The starting design was an 81-residue helical minibinder directed at 4-oxalomesaconate tautomerase from Pseudomonadota. All structures here were computed, so every effect on binding is a prediction rather than a measurement.

Target sequence: MLAVPYMQMRGGSSKGLYFLASDLPRNEALRDQVILDAVGRDARQIDGLGGGNPLTSKVAVVSKSSLPECDIDYLFVQVVVGENRVDTSPNCGNILAGVGAFAIENGLVDAQDGITIVRVNMVNSGNRCDLDVQTPNQKVQYEGDAAIDGVPGTAAPVICNYKDIAGSITGILLPTGNIKDTFDGVEVTCIDNGMPVVLMRASDLGVSGYESADELNANETLKAKIESIRLQAGEAMNLGDVTDKVVPKMSLIARPVDGGHICSRTFIPRVCHTAIGVLGAVSVATAAAMPGNVAEGIAEVPEGDVKTISVEHPSGEFSMTLTFDQQNNVTKAGLLRTARLLARGELFVPINK

Starting design: SEVEFVRELIKELVFAKIEEAEETVKSIAESLYERGLVTEEEKERMIEKFRETGDPDYTLQVLFFVLGRVKEREDDDDDDR

Predicted complex (target, then binder):
Amino acid sequence: MLAVPYMQMRGGSSKGLYFLASDLPRNEALRDQVILDAVGRDARQIDGLGGGNPLTSKVAVVSKSSLPECDIDYLFVQVVVGENRVDTSPNCGNILAGVGAFAIENGLVDAQDGITIVRVNMVNSGNRCDLDVQTPNQKVQYEGDAAIDGVPGTAAPVICNYKDIAGSITGILLPTGNIKDTFDGVEVTCIDNGMPVVLMRASDLGVSGYESADELNANETLKAKIESIRLQAGEAMNLGDVTDKVVPKMSLIARPVDGGHICSRTFIPRVCHTAIGVLGAVSVATAAAMPGNVAEGIAEVPEGDVKTISVEHPSGEFSMTLTFDQQNNVTKAGLLRTARLLARGELFVPINK
Amino acid sequence: SEVEFVRELIKELVFAKIEEAEETVKSIAESLYERGLVTEEEKERMIEKFRETGDPDYTLQVLFFVLGRVKEREDDDDDDR
Repeated sequence: MLAVPYMQMRGGSSKGLYFLASDLPRNEALRDQVILDAVGRDARQIDGLGGGNPLTSKVAVVSKSSLPECDIDYLFVQVVVGENRVDTSPNCGNILAGVGAFAIENGLVDAQDGITIVRVNMVNSGNRCDLDVQTPNQKVQYEGDAAIDGVPGTAAPVICNYKDIAGSITGILLPTGNIKDTFDGVEVTCIDNGMPVVLMRASDLGVSGYESADELNANETLKAKIESIRLQAGEAMNLGDVTDKVVPKMSLIARPVDGGHICSRTFIPRVCHTAIGVLGAVSVATAAAMPGNVAEGIAEVPEGDVKTISVEHPSGEFSMTLTFDQQNNVTKAGLLRTARLLARGELFVPINK
Repeated sequence: SEVEFVRELIKELVFAKIEEAEETVKSIAESLYERGLVTEEEKERMIEKFRETGDPDYTLQVLFFVLGRVKEREDDDDDDR
């Protein structure tokens, strides 16, 4: 049996095994065999530490980064339950939430007093994310008052800040010069942070805002109304003639129903998205947080210069933390997550196959 | 400059035609790869994400990440004293 150092952590609403890359074989095929043995190869994962479920069959492989702007490299590995294989094509933002604490606990990053920023290169996607990890007295704190969907109780917040989204968000403008405009008798809020979006109340278009993407895509009368508004808004936003263009996106807005702060259905621009894109969600949340916007009275946006806003969409919700300056410009955007160290030690896998 | 190059790619994406959006994403991804601004894997992922969603949002995220990187490089070059 080979002894492999590990930590088992809840990251976001997922649970997984975290390894230093240096504690695993350098050869990728051998590394993946160790991971499969560690998590469990059968559907119950009875000879491993996995839970027999995709959300509990996740692995992070963490190393120091060679990139000058990053502290660590994070490789996400999904064990495919019952199929005796791994998949590294997806990214996992939930497991990411534990990576900063893991890096600090294993000496890859020196803790600061208060908050330690861990700069992450997400190897699967090439994306960059900075993690704000709570480290009072230069030690990782796991307990706190933050809550996330799908996790009972509370924990210390981990803010997953997507690098350079804040730069684009600080350029957010009201491109019409107005917080609200009216096209075809429908009030809208037009916002442009590099992804132009027009918000309108679903009820003003004769729909609930809770329809499936398929139901909305089949509604030709609705789509014609949305398109008429889009063409007028595009001109008013200085996008010119948008008849055949991919912008602006058109978001139907309704009262939240699943614990979020606003409900959305976003057309991109002629087909309703099955979820919502990251920049689209940031635009919706930013507009909803501005006084006088079209979602006033139906969105439940919290007060303060730092706001956590959850945007409901057809496939779930997208939650973000937005920081505003004194002029109501967004200066920082992040995802609120939590993480908890559950176990650490050595796990034992077969030697030589 | 590379800042101006990336900004022009952002404009190309934002003003892309609906029926040409996939080809625009492919062209942007290839242009970034040829300049060494993204890896081959990042290039392929940009194209895959558009095919999965029909939404250029992920491609625009990558362009903003690249823009920040190239701005940082140009600022470093200008800080010699």

The binder's A16 and I18 formed backbone hydrogen bonds with target V246 and D244, while F15 rested on target L239. Binder D55 made a salt bridge with target K249. On binder helix 4, D57 hydrogen-bonded to the backbone of target V278, L279 and G280, and L60, Q61 and F64 gathered around target L279.

## Round 1: F15Y, D57M, G68D

With F15Y, D57M and G68D, the modelled interface deteriorated sharply, and the starting design remained the current lead. The variant could not be placed reliably on the target. Methionine cannot reproduce the hydrogen bonds from D57 to the target backbone, a plausible cause, although the other mutations may have contributed.

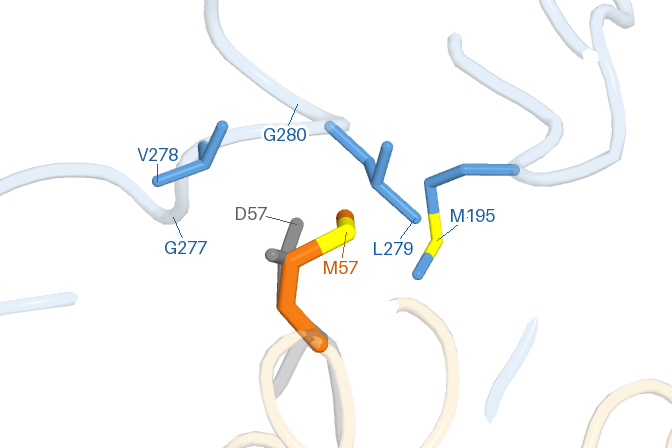
D57M overlaid on the earlier pose, with the old side chain gray, the new one orange and target M195 and G277 to G280 blue. The close-ups each come from a single predicted structure, whose polar contacts are dashed; the text goes by what most predictions agree on, which may be fewer bonds.

## Round 2: V14A

V14A improved the modelled interface and was carried forward. This helix 1 position exchanged contact with target V247 for target I169. Binder F64 also gained target I165, while D55 lost a hydrogen bond to target H273. Removing the branched valine may have let the binder settle differently.

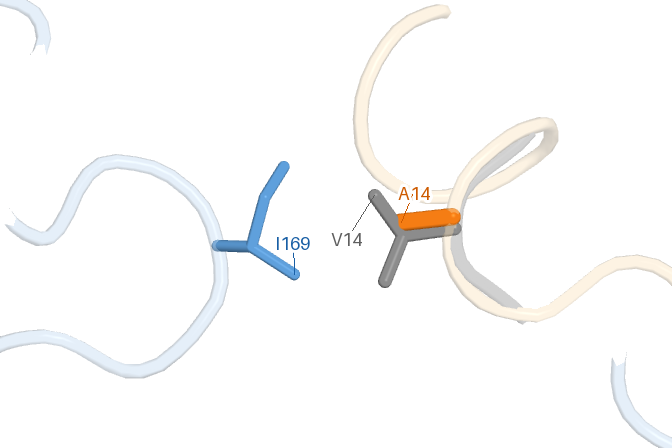
V14A beside target I169, with the old binder overlaid on the new pose.

## Round 3: F65Q, R69M

F65Q and R69M together made the modelled interface deteriorate. Binder Q65 stayed against target Y162 and added a hydrogen bond to it, but position 69 moved from target R128 to N127, and binder A16 lost its packing against target V246. The pair alone could not show which mutation was responsible.

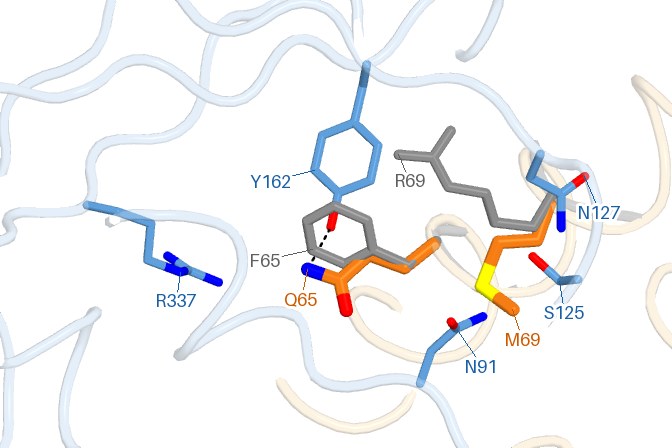
F65Q and R69M near target N127 and Y162, with the old binder overlaid on the new pose.

## Round 4: F65Q

F65Q alone left the modelled interface essentially unchanged and was not kept. Glutamine only grazed target Y162, where phenylalanine had packed. The ring therefore seemed dispensable, which implicated R69M, alone or in combination, in round 3.

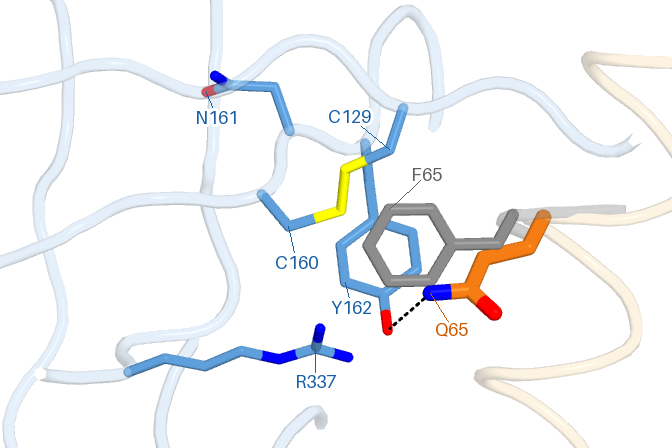
F65Q near target C160, N161 and Y162.

## Round 5: F15L, F65Q, G68H

When F15L, F65Q and G68H were combined, the modelled interface deteriorated. Binder L15 left target L239 and only brushed K245, Q65 hydrogen-bonded to target N127, and position 68 still lacked a stable partner. Since F65Q alone had been neutral, the lost packing at position 15 was a reasonable suspect.

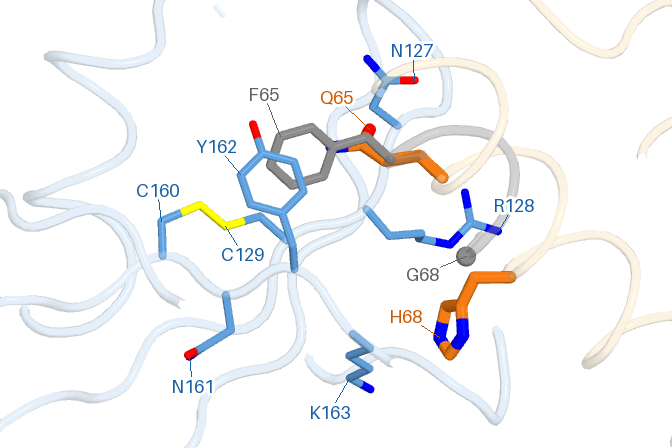
F65Q and G68H near target N127, Y162 and K163.

## Round 6: K17P, R69M

K17P with R69M caused a large deterioration in the modelled interface. Binder position 17 largely withdrew from target D244, its neighbour A16 lost the backbone hydrogen bond to target V246, and M69 lay on target M122 and N127 instead of R128. Proline's constrained backbone may have distorted the binder loop, though its effect was not isolated.

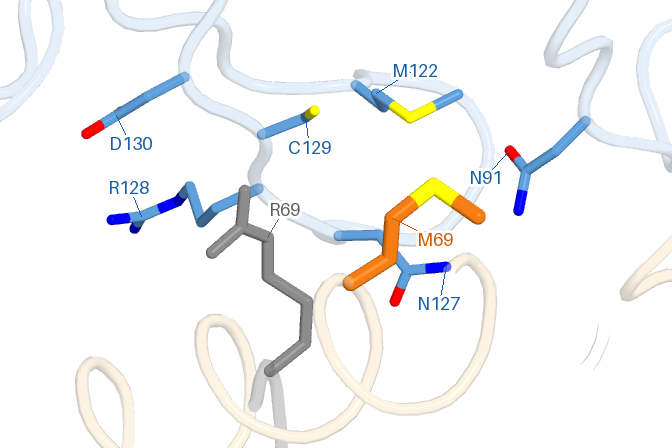
R69M near target M122, N127 and R128.

## Round 7: A14L, R45Y

After A14L and R45Y, the modelled interface was about as good as before, and the current lead stood. Binder L14 retained target I169, while Y45 found no lasting contact. The pose shifted, bringing gains, including a salt bridge from binder E72 to target R128, that may have offset packing lost by binder Q61 and F64.

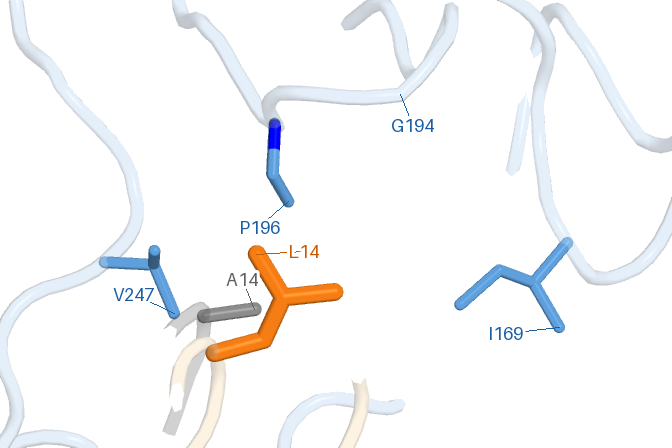
A14L near target I169, P196 and V247.

## Round 8: E41D, R45F

Introducing E41D and R45F into helix 3 made the modelled interface deteriorate. Binder E41 had formed a salt bridge with target K58, whereas the shorter D41 lay against target P90. F45 lost arginine's faint contact with target N94. The broken ion pair was a possible cause, but neither mutation was tested alone.

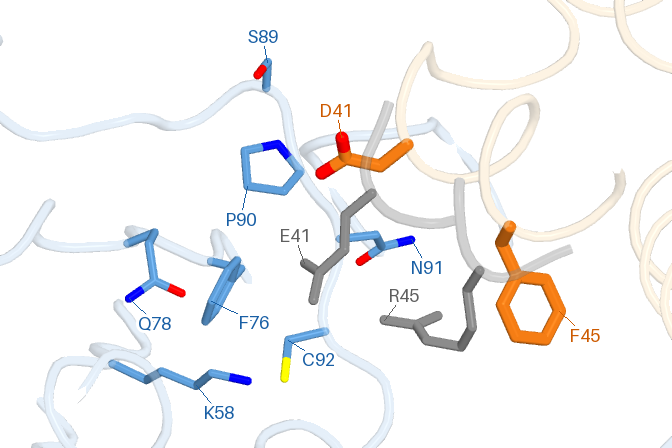
E41D and R45F near target K58, S89 and P90.

## Round 9: F15L

With F15L alone, the modelled interface deteriorated severely. Phenylalanine had packed against target L239, but leucine only skimmed L239 and K245, suggesting that hydrophobicity was insufficient without the ring's reach and shape. The contacts did not explain why the loss had been milder in round 5.

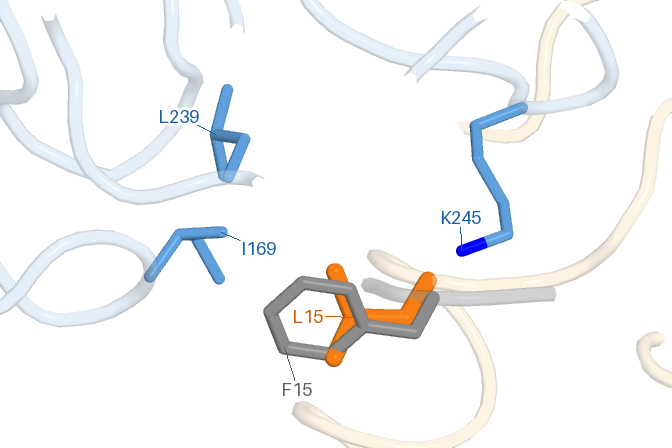
F15L near target I169, L239 and K245.

## Round 10: P56F, D76H

P56F and D76H improved the modelled interface, and both entered the current lead. Proline had contacted only target V246, whereas F56 covered the hydrophobic patch of target M195, V246 and V247. D76H removed a negative charge near target E69 and lightly touched target P68. Broader packing, reduced repulsion or both could account for the gain.

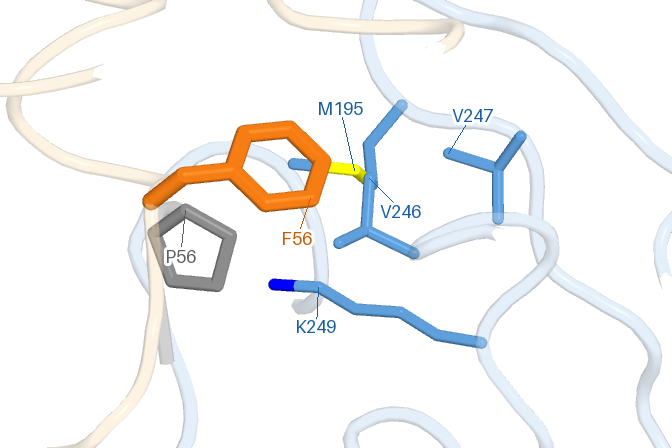
P56F beside target M195, V246 and V247.

## Round 11: I18N

I18N led to a steep deterioration of the modelled interface. The backbone hydrogen bond to target D244 survived, but packing against target D244, K245, V246, P269 and R270 disappeared. Isoleucine apparently filled a space between two target loops that suited polar asparagine poorly.

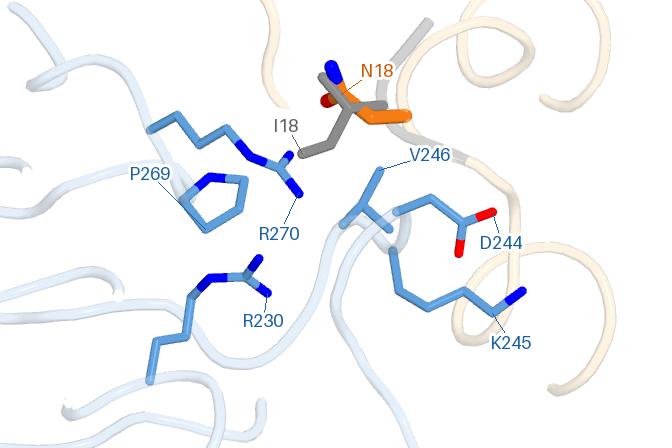
I18N among target D244, K245, V246, P269 and R270.

## Round 12: F56N

F56N made no appreciable difference to the modelled interface, so F56 stayed. Asparagine gave up the hydrophobic patch but hydrogen-bonded to target K249, perhaps in compensation. The gain in round 10 thus did not appear to require an aromatic ring.

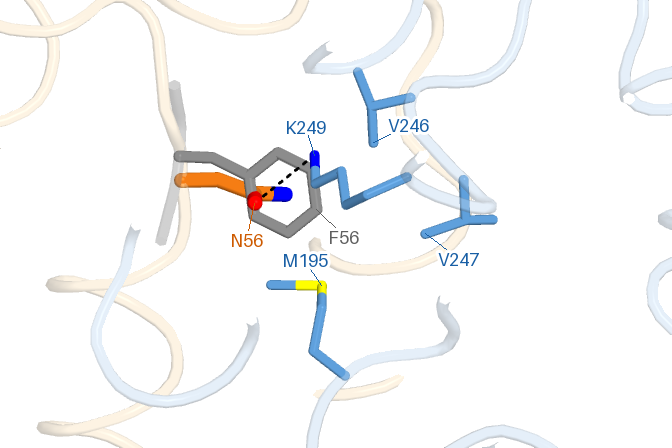
F56N near target M195, V246, V247 and K249.

## Round 13: L60I, F65N, V66M

Under L60I, F65N and V66M, the modelled interface deteriorated greatly. Binder I60 kept target L279 but lost I169 and M195. N65 traded packing on target C160 and Y162 for a hydrogen bond to the backbone of target R128, and position 66 remained unengaged. Isoleucine's different branching may have fitted poorly, but the three effects could not be separated.

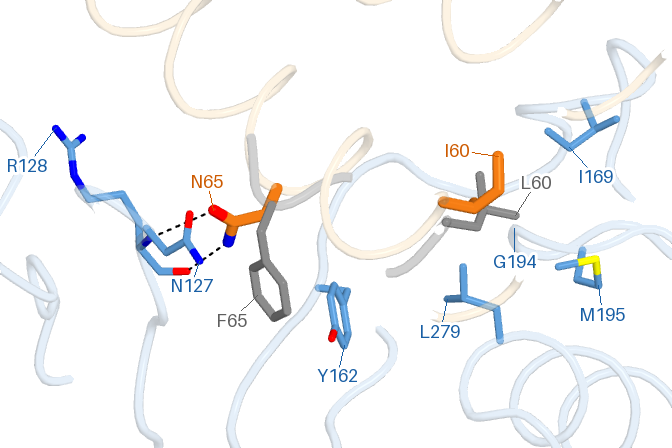
L60I and F65N near target R128, Y162, I169, M195 and L279.

## Round 14: I10V, L37M, E72D

With I10V, L37M and E72D, the modelled interface held level, and none was retained. Binder E72 had sat near the like-charged target E69. D72 stayed against that residue but formed salt bridges with target R128 and K163, while V10 and M37 made only glancing contacts. The contacts did not reveal why the new ion pairs brought no net benefit.

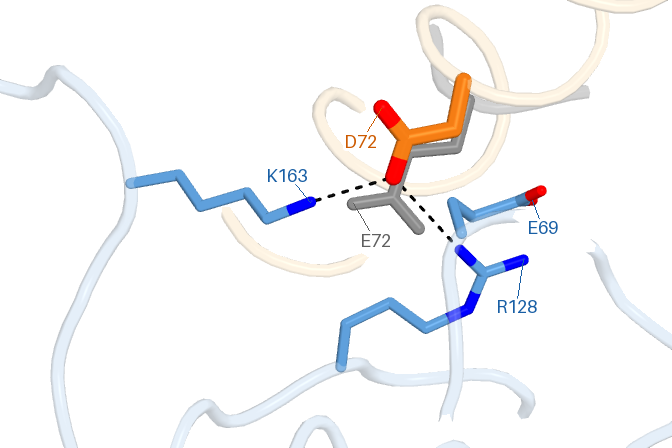
E72D near target E69, R128 and K163.

## Round 15: R69L, R81Y

R69L and R81Y produced a major deterioration in the modelled interface. Binder R69 had hydrogen-bonded to target N127 and the backbone of target S125 and G126. Leucine, whose side chain cannot donate such bonds, merely grazed target E69. Binder position 81 had no stable contact in either form, making R69L the likelier cause.

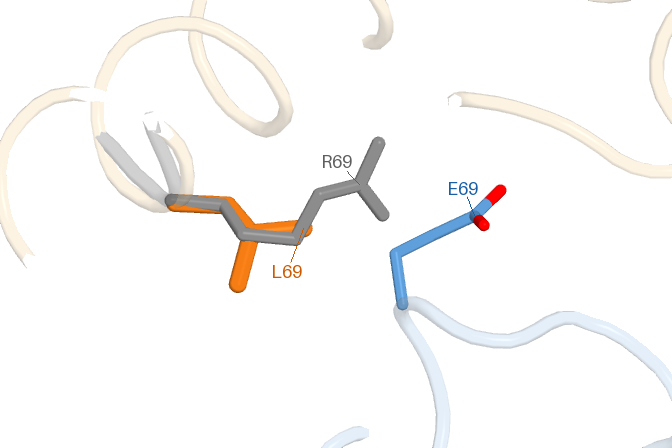
R69L near target E69, with the old binder overlaid on the new pose.

## Round 16: T24V, T39K, F64Y

The combination of T24V, T39K and F64Y improved the modelled interface and became the current lead. Binder Y64 preserved the ring's contacts with target I165, S168, G194 and L279 and added a hydrogen bond to the G194 backbone. Position 24 remained without a partner, and K39 exchanged packing on target S125 for faint contact with V123 and N124. The tyrosine hydroxyl offered the simplest explanation, though it was not tested separately.

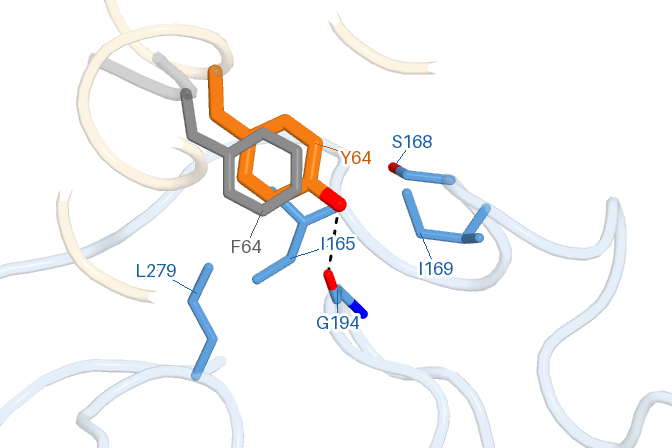
F64Y among target I165, S168, G194 and L279.

## Round 17: F56N

F56N, applied to the updated lead, left the modelled interface much the same and was not adopted. A hydrogen bond to target K249 again replaced packing on target M195, V246 and V247, suggesting that either interaction could serve here.

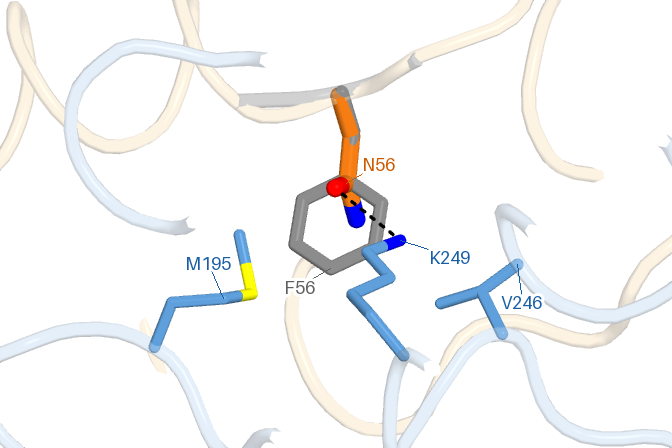
F56N near target M195, V246 and K249, with the old binder overlaid on the new pose.

## The final design and the target's preferences

The best design came from round 16 and carried V14A, T24V, T39K, P56F, F64Y and D76H. Its modelled interface was greatly improved over the start and was predicted with confidence.

Final design: SEVEFVRELIKELAFAKIEEAEEVVKSIAESLYERGLVKEEEKERMIEKFRETGDFDYTLQVLYFVLGRVKEREDHDDDDR

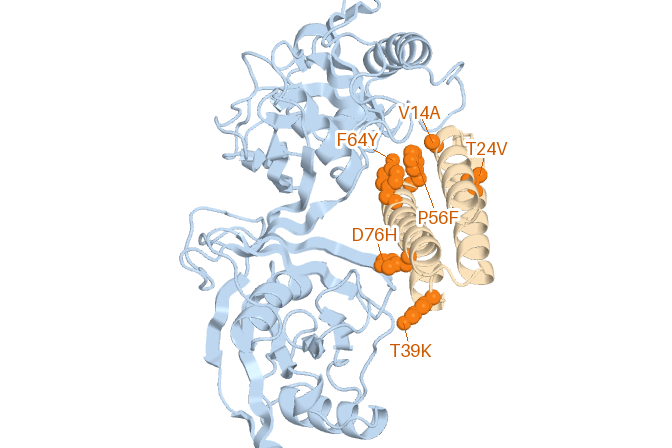
The final complex, with the target pale blue, the binder pale orange and side chains that differ from the start as orange spheres.

The predictions favored a binder anchored in two regions. The first combined phenylalanine at 15 against target L239, hydrophobic isoleucine at 18 between the target loops, and backbone hydrogen bonds from positions 16 and 18. Alanine was preferred to valine at 14, although leucine was tolerated alongside R45Y.

The second ran along helix 4 and the preceding loop. The favored designs kept aspartates at 55 and 57, facing target K249 and the backbone of target V278 to G280, and leucine at 60 on target I169, M195 and L279. Tyrosine at 64 and arginine at 69 supplied further hydrogen bonds to the target backbone. Position 56 accepted phenylalanine or asparagine, position 65 tolerated glutamine, and removing the acid at 76 may have helped.

The predictions argued most directly against leucine at 15 and asparagine at 18. On the weaker evidence of combined mutations, they also discouraged proline at 17, shortening E41, rebranching L60, and replacing D57 or R69 with hydrophobic side chains.